Sequence variants of a minibinder against a DUF2147 protein

The target was a protein containing DUF2147, a domain of unknown function. Its binding site consisted of several beta strands and neighboring loops, which a 94-residue minibinder met mainly through its own second and third strands. All structures and binding effects described here were computed, so they are predictions and not measurements.

Target sequence: MRRFALAAATFALLVPAAHGQEYQGNWVCRDGSAQKAGILTLYGGVYGFAARTAGDTASGTGAITSYTDGVGFNDGPLRAARGIEAGRMVAGPSGGSAVQLETPDAILMLCTPL

Starting binder, the initial lead: EEQKLVTLNIFLQDEDGDAKQFSFEYVVNSSSEIELEYDFNKDTKIPKSDGKTYKTVKKGDKLKVEIEFPDGEIIEKTIKIEKIGDVKITIFIQ

Predicted structure:
């Protein structure tokens, strides 16, 4: 599910650039069993994902679109291999921020700051 | 505080050359460190440089990591795989 900044906040519409400070950086991602799944990097209009398992086709890079509350994954291996379309900024389990990686139907990973 | 987006290119080194495995983006800042964690599963086969054969990663295998900076500079590091299983790899840029 892609978020299009459906909130009509005027300042969000006037700043098409990313909320880069909140999501930019390197993140440790964990799956539903809380096992480490890889490292996600978000920066500007691109992402990287380094899956923990060697040979995992989810590793690679792709494009993102910035939204007020996260990112959309436009292409690349998280989309192709895992169906992940969005990264939503949420409250982390230990405080601070986390990035929640979602398909249209499910939450697949929760990523906390590296 | 000055963040730079680098591209990491990961290769398996074998007798015949370097076999590209994947690339990904990573943010570096003034720390000059890159941290990666891999689970090198002994049953996982990865491509070799001939483009035709595969191998299982073993202790002692070497990875080449190219770090491409936005200005076009490329730094190469070689990482020896010291064990199979969960491995934390720290790459010092300087």
């Amino acid at each position: 599910m892609r978020r299009f900044a459906l909130a009509a906040a005027t300042f969000a519409l006037l700043v098409p650039a990313a909320h880069g400070q909140e999501y930019q950086g390197n993140w440790v991602c964990r799956d539903g069993s809380a096992q480490k799944a890889g490292i996600l990097t978000l920066y500007g209009g691109v992402y990287g994902f380094a899956a923990r398992t060697a040979g995992d086709t989810a590793s690679g890079t792709g494009a993102i679109t910035s939204y007020t509350d996260g990112v959309g994954f436009n292409d690349g291996p998280l989309r192709a291999a895992r169906g992940i379309e969005a990264g939503r900024m949420v409250a982390g389990p230990s405080g601070g921020s986390a990035v929640q990686l979602e398909t249209p139907d499910a939450i697949l990973m929760l990523c906390t700051p590296l | 505080e000055e963040q730079k987006l680098v591209t990491l290119n990961i290769f398996l080194q074998d007798e015949d050359g370097d076999a590209k495995q994947f690339s990904f983006e990573y943010v570096v800042n003034s720390s000059s460190e890159i941290e990666l964690e891999y689970d090198f599963n002994k049953d996982t086969k990865i491509p070799k440089s001939d483009g035709k054969t595969y191998k299982t990663v073993k202790k002692g295998d070497k990875l080449k990591v190219e770090i491409e900076f936005p200005d076009g500079e490329i730094i190469e590091k070689t990482i020896k795989i010291e064990k199979i299983g969960d491995v934390k790899i720290t790459i010092f840029i300087q």

The first mutant carried E25Q. In the binder's second strand, Glu25 made a backbone hydrogen bond to target Thr41 and lay against target Tyr47. The complex was predicted to be about as tight as before, and the mutation was dropped. Glutamine kept both contacts and also reached target Thr61, suggesting that the negative charge mattered little.

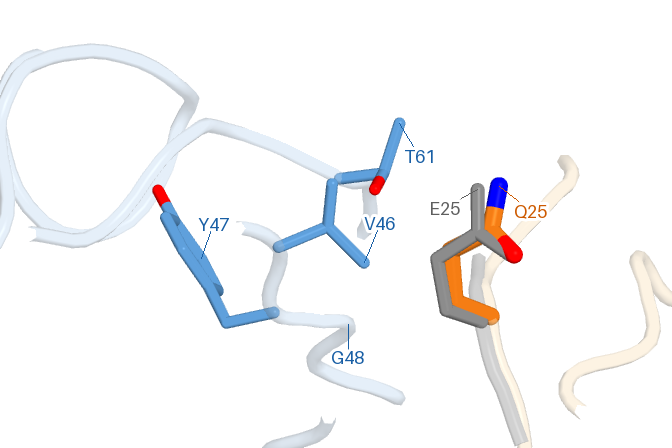
E25Q with target Tyr47, Gly48 and Thr61, showing the old side chain in gray, the new in orange and target residues in blue. The close-ups each come from a single predicted structure, whose polar contacts are dashed; the text follows the consensus of the predictions, so the two can differ.

L5T altered the binder's first strand, where Leu5 rested on target Tyr43. The computed outcome was a greatly destabilized complex. No reliable pose emerged, but the shorter, more polar threonine probably could not cover the aromatic ring as leucine had.

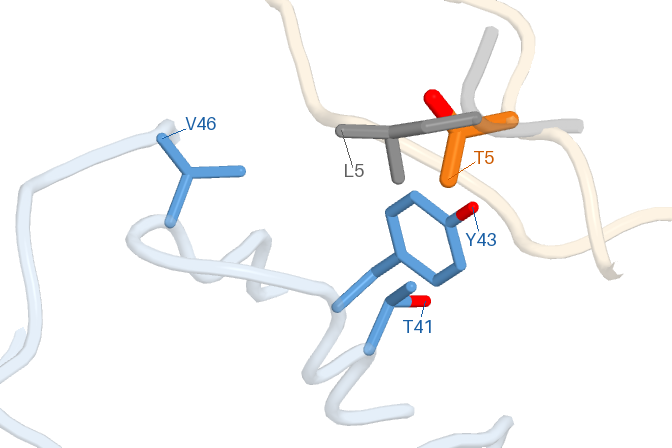
L5T with target Thr41, Tyr43 and Val46.

Y26F removed the hydroxyl from binder Tyr26, a second-strand residue touching target Asn26 and Leu114. Modeling suggested that the binder lost affinity. The new contacts were uncertain, although the hydroxyl may have suited the polar surroundings of target Asn26.

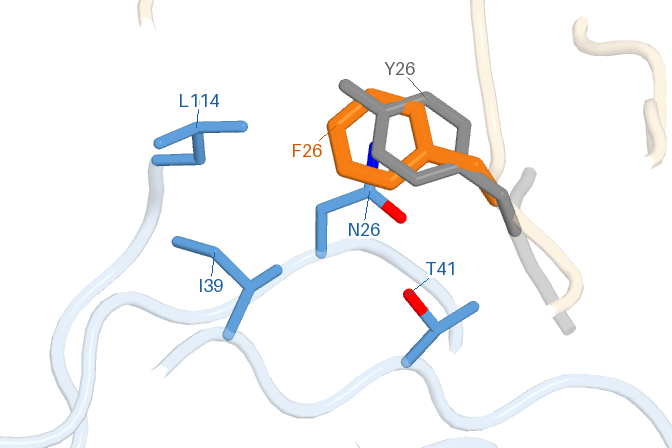
Y26F with target Asn26 and Leu114.

Y38E changed a third-strand tyrosine that only grazed target Ala51 and Arg52. There was reason to expect much weaker binding, and the mutant could not be placed with confidence. Such light contacts did not explain the loss; perhaps the ring supported the binder's own fold.

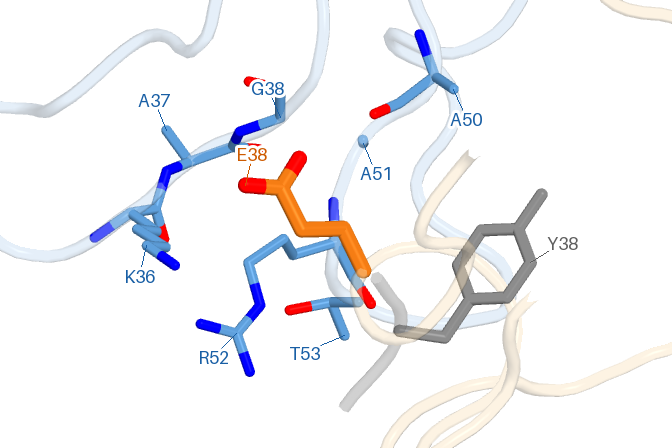
Y38E laid onto the current lead's pose, near target Ala51 and Arg52.

I46T replaced a binder loop isoleucine that brushed target Gly55. With this mutation, the binder was predicted to bind far worse. Its pose was unresolved, and the marginal contact again offered little explanation. Isoleucine may have held the loop in shape through hydrophobic packing.

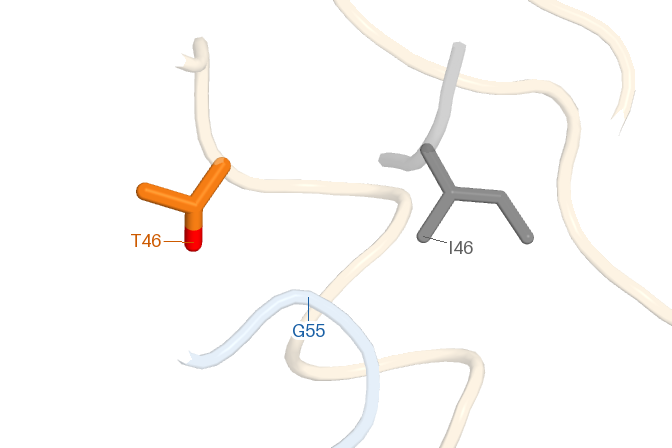
I46T superimposed on the current lead's pose, beside target Gly55.

D39R reversed the charge of binder Asp39, whose third-strand backbone was hydrogen bonded to that of target Arg52. Once it was introduced, the modeled interaction weakened sharply, leaving no trustworthy pose. Arginine could in principle make the same backbone bond, so its bulk or repulsion from target Lys36 and Arg52 was the likelier cause.

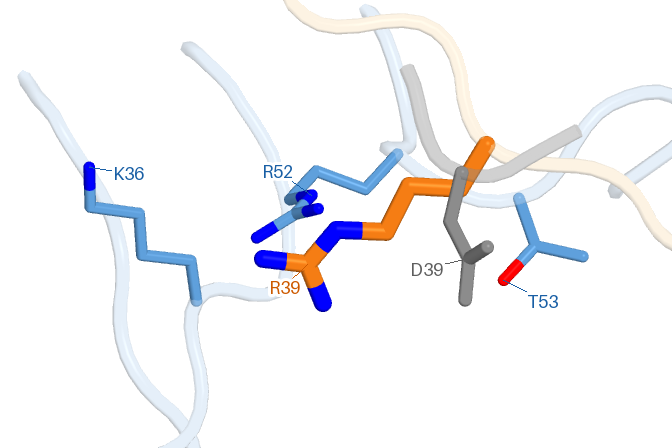
D39R laid onto the current lead's pose, with target Lys36, Arg52 and Thr53.

L36D changed a leucine in the same binder strand that made only glancing contact with target Ile39. The predicted complex was far looser than with the current lead, and its geometry was uncertain. A charge in a hydrophobic spot, together with aspartate's poor fit to beta strands, may have disturbed the binder itself.

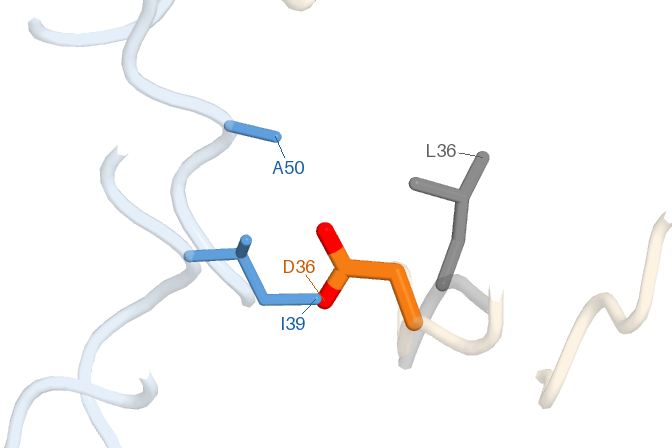
L36D superimposed on the current lead's pose, with target Ile39 and Ala50.

D86N neutralized Asp86 in the binder's sixth strand, the salt-bridge partner of target Arg52. The mutation was computed to destabilize the complex. No dependable pose was obtained, but an amide cannot form a salt bridge, which may have mattered in this sequence. The starting binder was still the current lead.

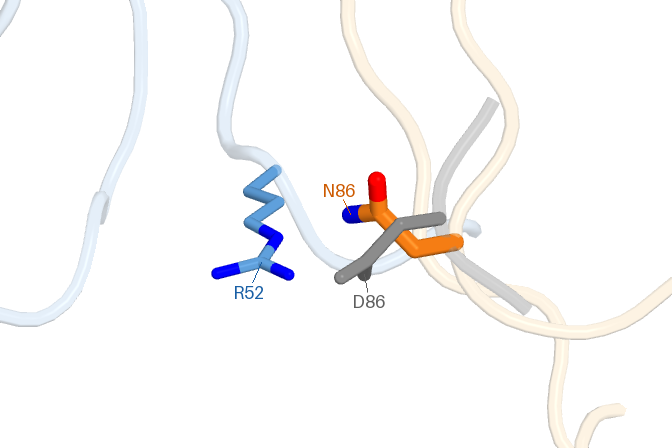
D86N with target Arg52.

E25P returned to binder Glu25, with its backbone bond to target Thr41 and its contact with target Tyr47. Modeling suggested that the binder gained affinity, and this mutant became the current lead. Proline kept both interactions and added packing against target Gly48 and Thr61. Elsewhere, binder Asp39 gained a backbone bond with target Ala54, while binder Val27 and Glu37 stopped packing against target Thr41 and Lys36, respectively. Since glutamine had also removed the charge and reached Thr61 without benefit, the gain probably came from the ring fitting over glycine or stiffening the backbone.

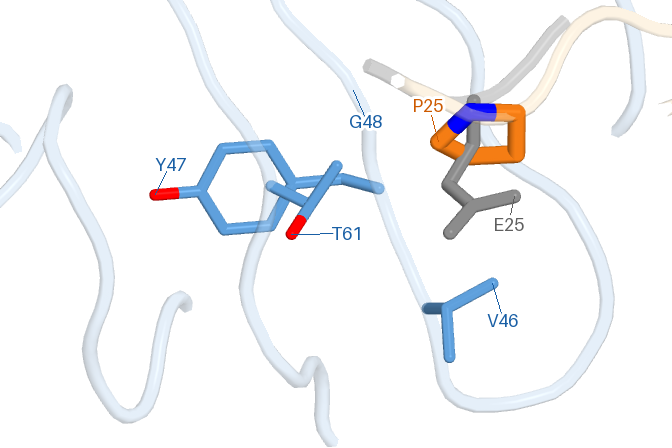
E25P with target Tyr47, Gly48 and Thr61.

V27P put another proline in the second strand, where binder Val27 touched target Gly25 and Tyr43 and made a backbone hydrogen bond to target Asn26. Binding was expected to be much weaker, and no convincing pose was found. Proline lacks an amide hydrogen and restricts backbone angles, so it may have broken that bond or distorted the strand.

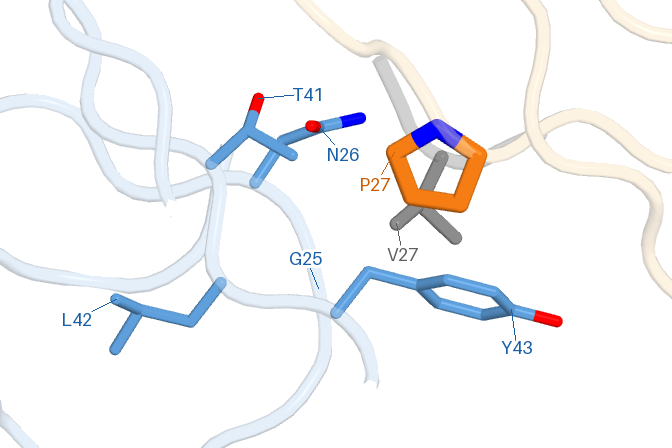
V27P with target Gly25, Asn26 and Tyr43.

V27K exchanged the same valine, lying against target Gly25 and Tyr43, for lysine. This mutant was predicted to bind worse. Lysine preserved the bond to target Asn26 and the Tyr43 contact but lost Gly25, suggesting that a compact hydrophobic side chain fitted this patch better than a long, charged one.

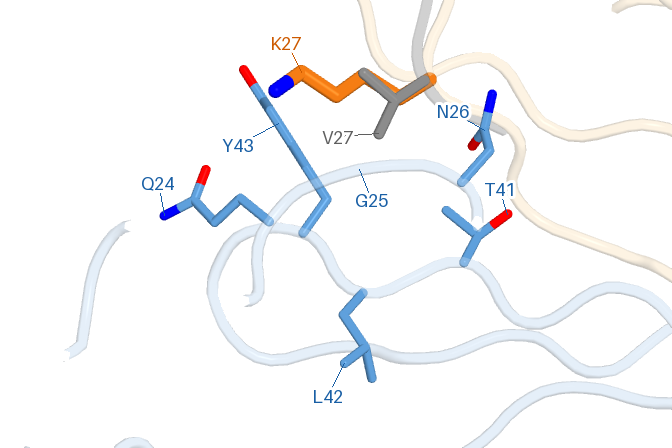
V27K with target Gly25, Asn26 and Tyr43.

D86E lengthened the binder's acidic partner for target Arg52 by one carbon. The modeled interaction persisted essentially unaltered, and aspartate was kept. Glutamate formed the same salt bridge, presumably because the flexible arginine could accommodate either length.

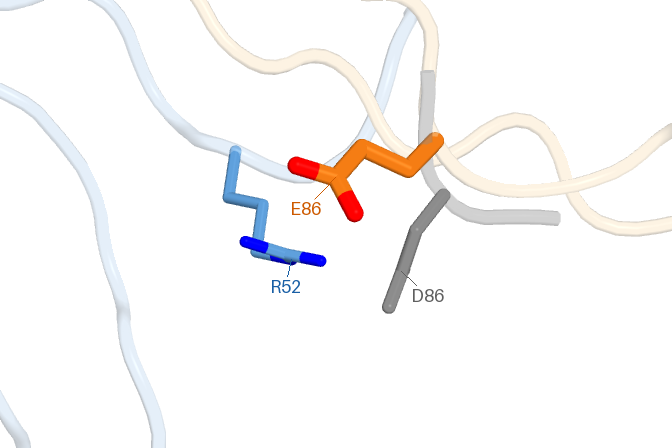
D86E with target Arg52.

D18E made the same exchange at binder Asp18, a second-strand residue with no consistent target contact. The predicted complex was far tighter, and the mutant, now carrying E25P and D18E, became the current lead. Glu18 had no consistent contact either, but binder Ser23 gained a backbone hydrogen bond to target Thr61. Glutamate suits beta strands better than aspartate and may have steadied this one, although the contacts alone did not account for so large a gain.

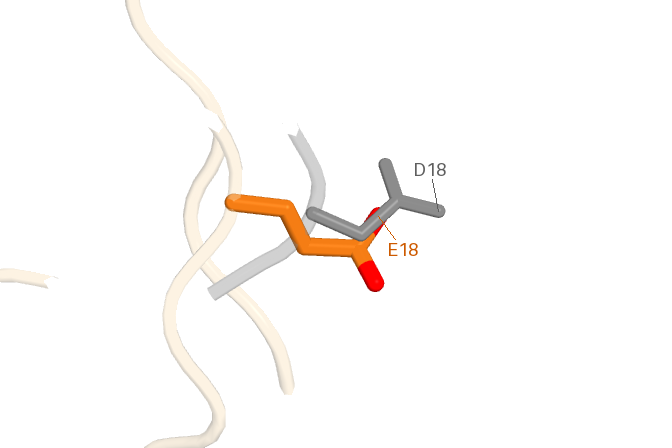
D18E, with no target residue near enough to be drawn.

F24Y added a hydroxyl to binder Phe24, whose ring extended from the second strand over target Gly48 and Ala50. The computed outcome was a severely destabilized complex. Tyrosine touched the same two residues, so lost contacts were not the explanation. Its hydroxyl may have been crowded or buried without a hydrogen-bond partner.

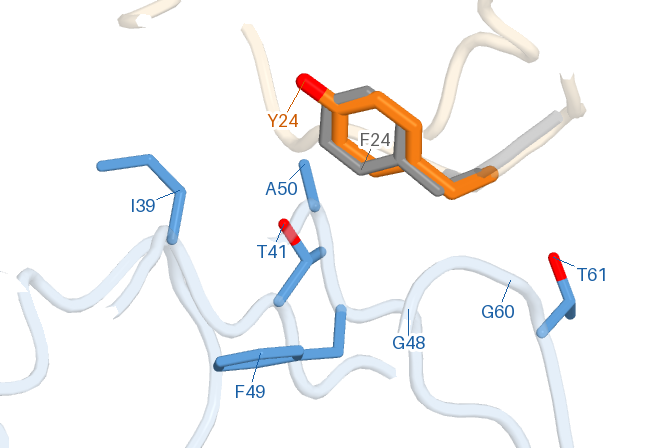
F24Y with target Ile39, Thr41, Gly48 and Ala50.

Y26T removed the ring of binder Tyr26, which in the current lead leaned on target Asn26. Modeling suggested a large loss of affinity and gave no reliable pose. Together with the smaller loss for phenylalanine in the starting binder, this implied that both ring and hydroxyl contributed.

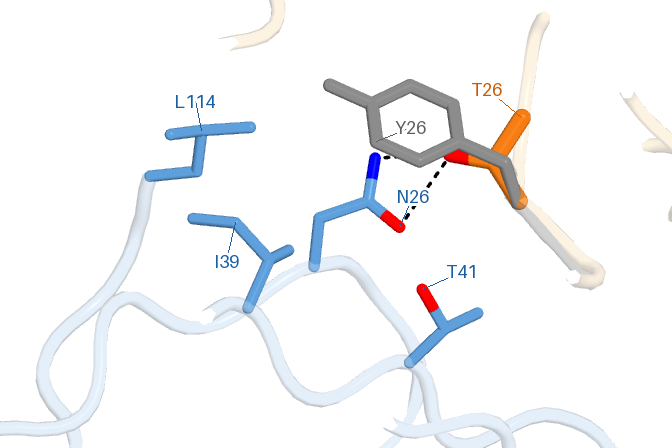
Y26T with target Asn26 and Leu114.

D86N was tried again, now in the current lead, where binder Asp86 still paired with target Arg52. Binding was expected to be about the same, and the mutation was not kept. Asparagine only skimmed Arg52, while binder Asp39 gained packing against it. That contact, or the two retained mutations, may have cushioned a change that had been costly earlier.

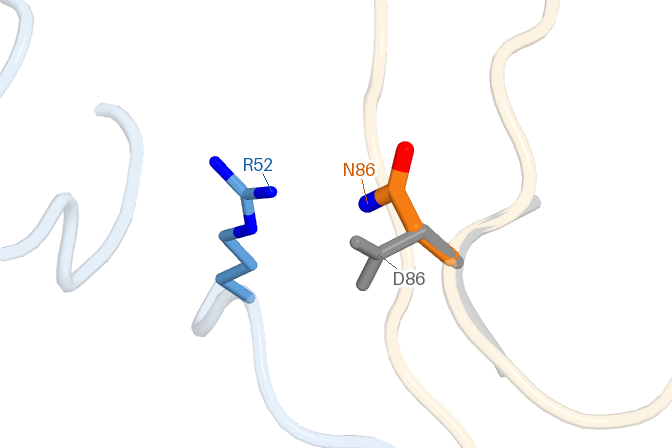
D86N in the current lead, with target Arg52.

The best design overall carried D18E and E25P. It was predicted to bind far better than the starting binder, through a confidently modeled interface.

Final binder sequence: EEQKLVTLNIFLQDEDGEAKQFSFPYVVNSSSEIELEYDFNKDTKIPKSDGKTYKTVKKGDKLKVEIEFPDGEIIEKTIKIEKIGDVKITIFIQ

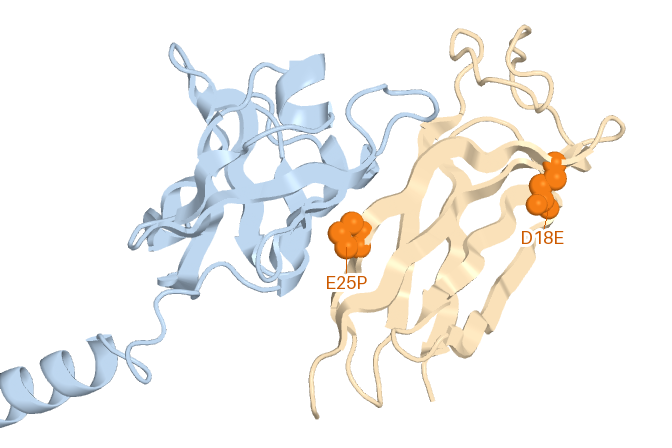
The final complex, with the target in pale blue, the binder in pale orange and binder Glu18 and Pro25 as orange spheres.

The predictions favored a binder whose second strand was fastened by backbone hydrogen bonds from Ser23, Pro25 and Val27 to target Thr61, Thr41 and Asn26, respectively. Along that strand, Phe22 and Phe24 covered small target residues around Ala50, and the preferred choices were a hydroxyl-free ring at 24, proline at 25, tyrosine at 26 and compact valine at 27, with binder Leu5 helping to cover target Tyr43. A second patch favored acidic binder residues near target Lys36 and Arg52: Glu37 formed salt bridges with both, and Asp39 bonded through its backbone to target Arg52 and Ala54. Binder position 86 accepted either acid, but tolerated asparagine only in the improved sequence.

Binder residues with little or no target contact also mattered, with the models preferring Glu18, Leu36, Tyr38 and Ile46. They disfavored small polar or acidic replacements for the large hydrophobic residues, tyrosine at 24, proline or lysine at 27, and arginine at 39 beside the target's basic loops.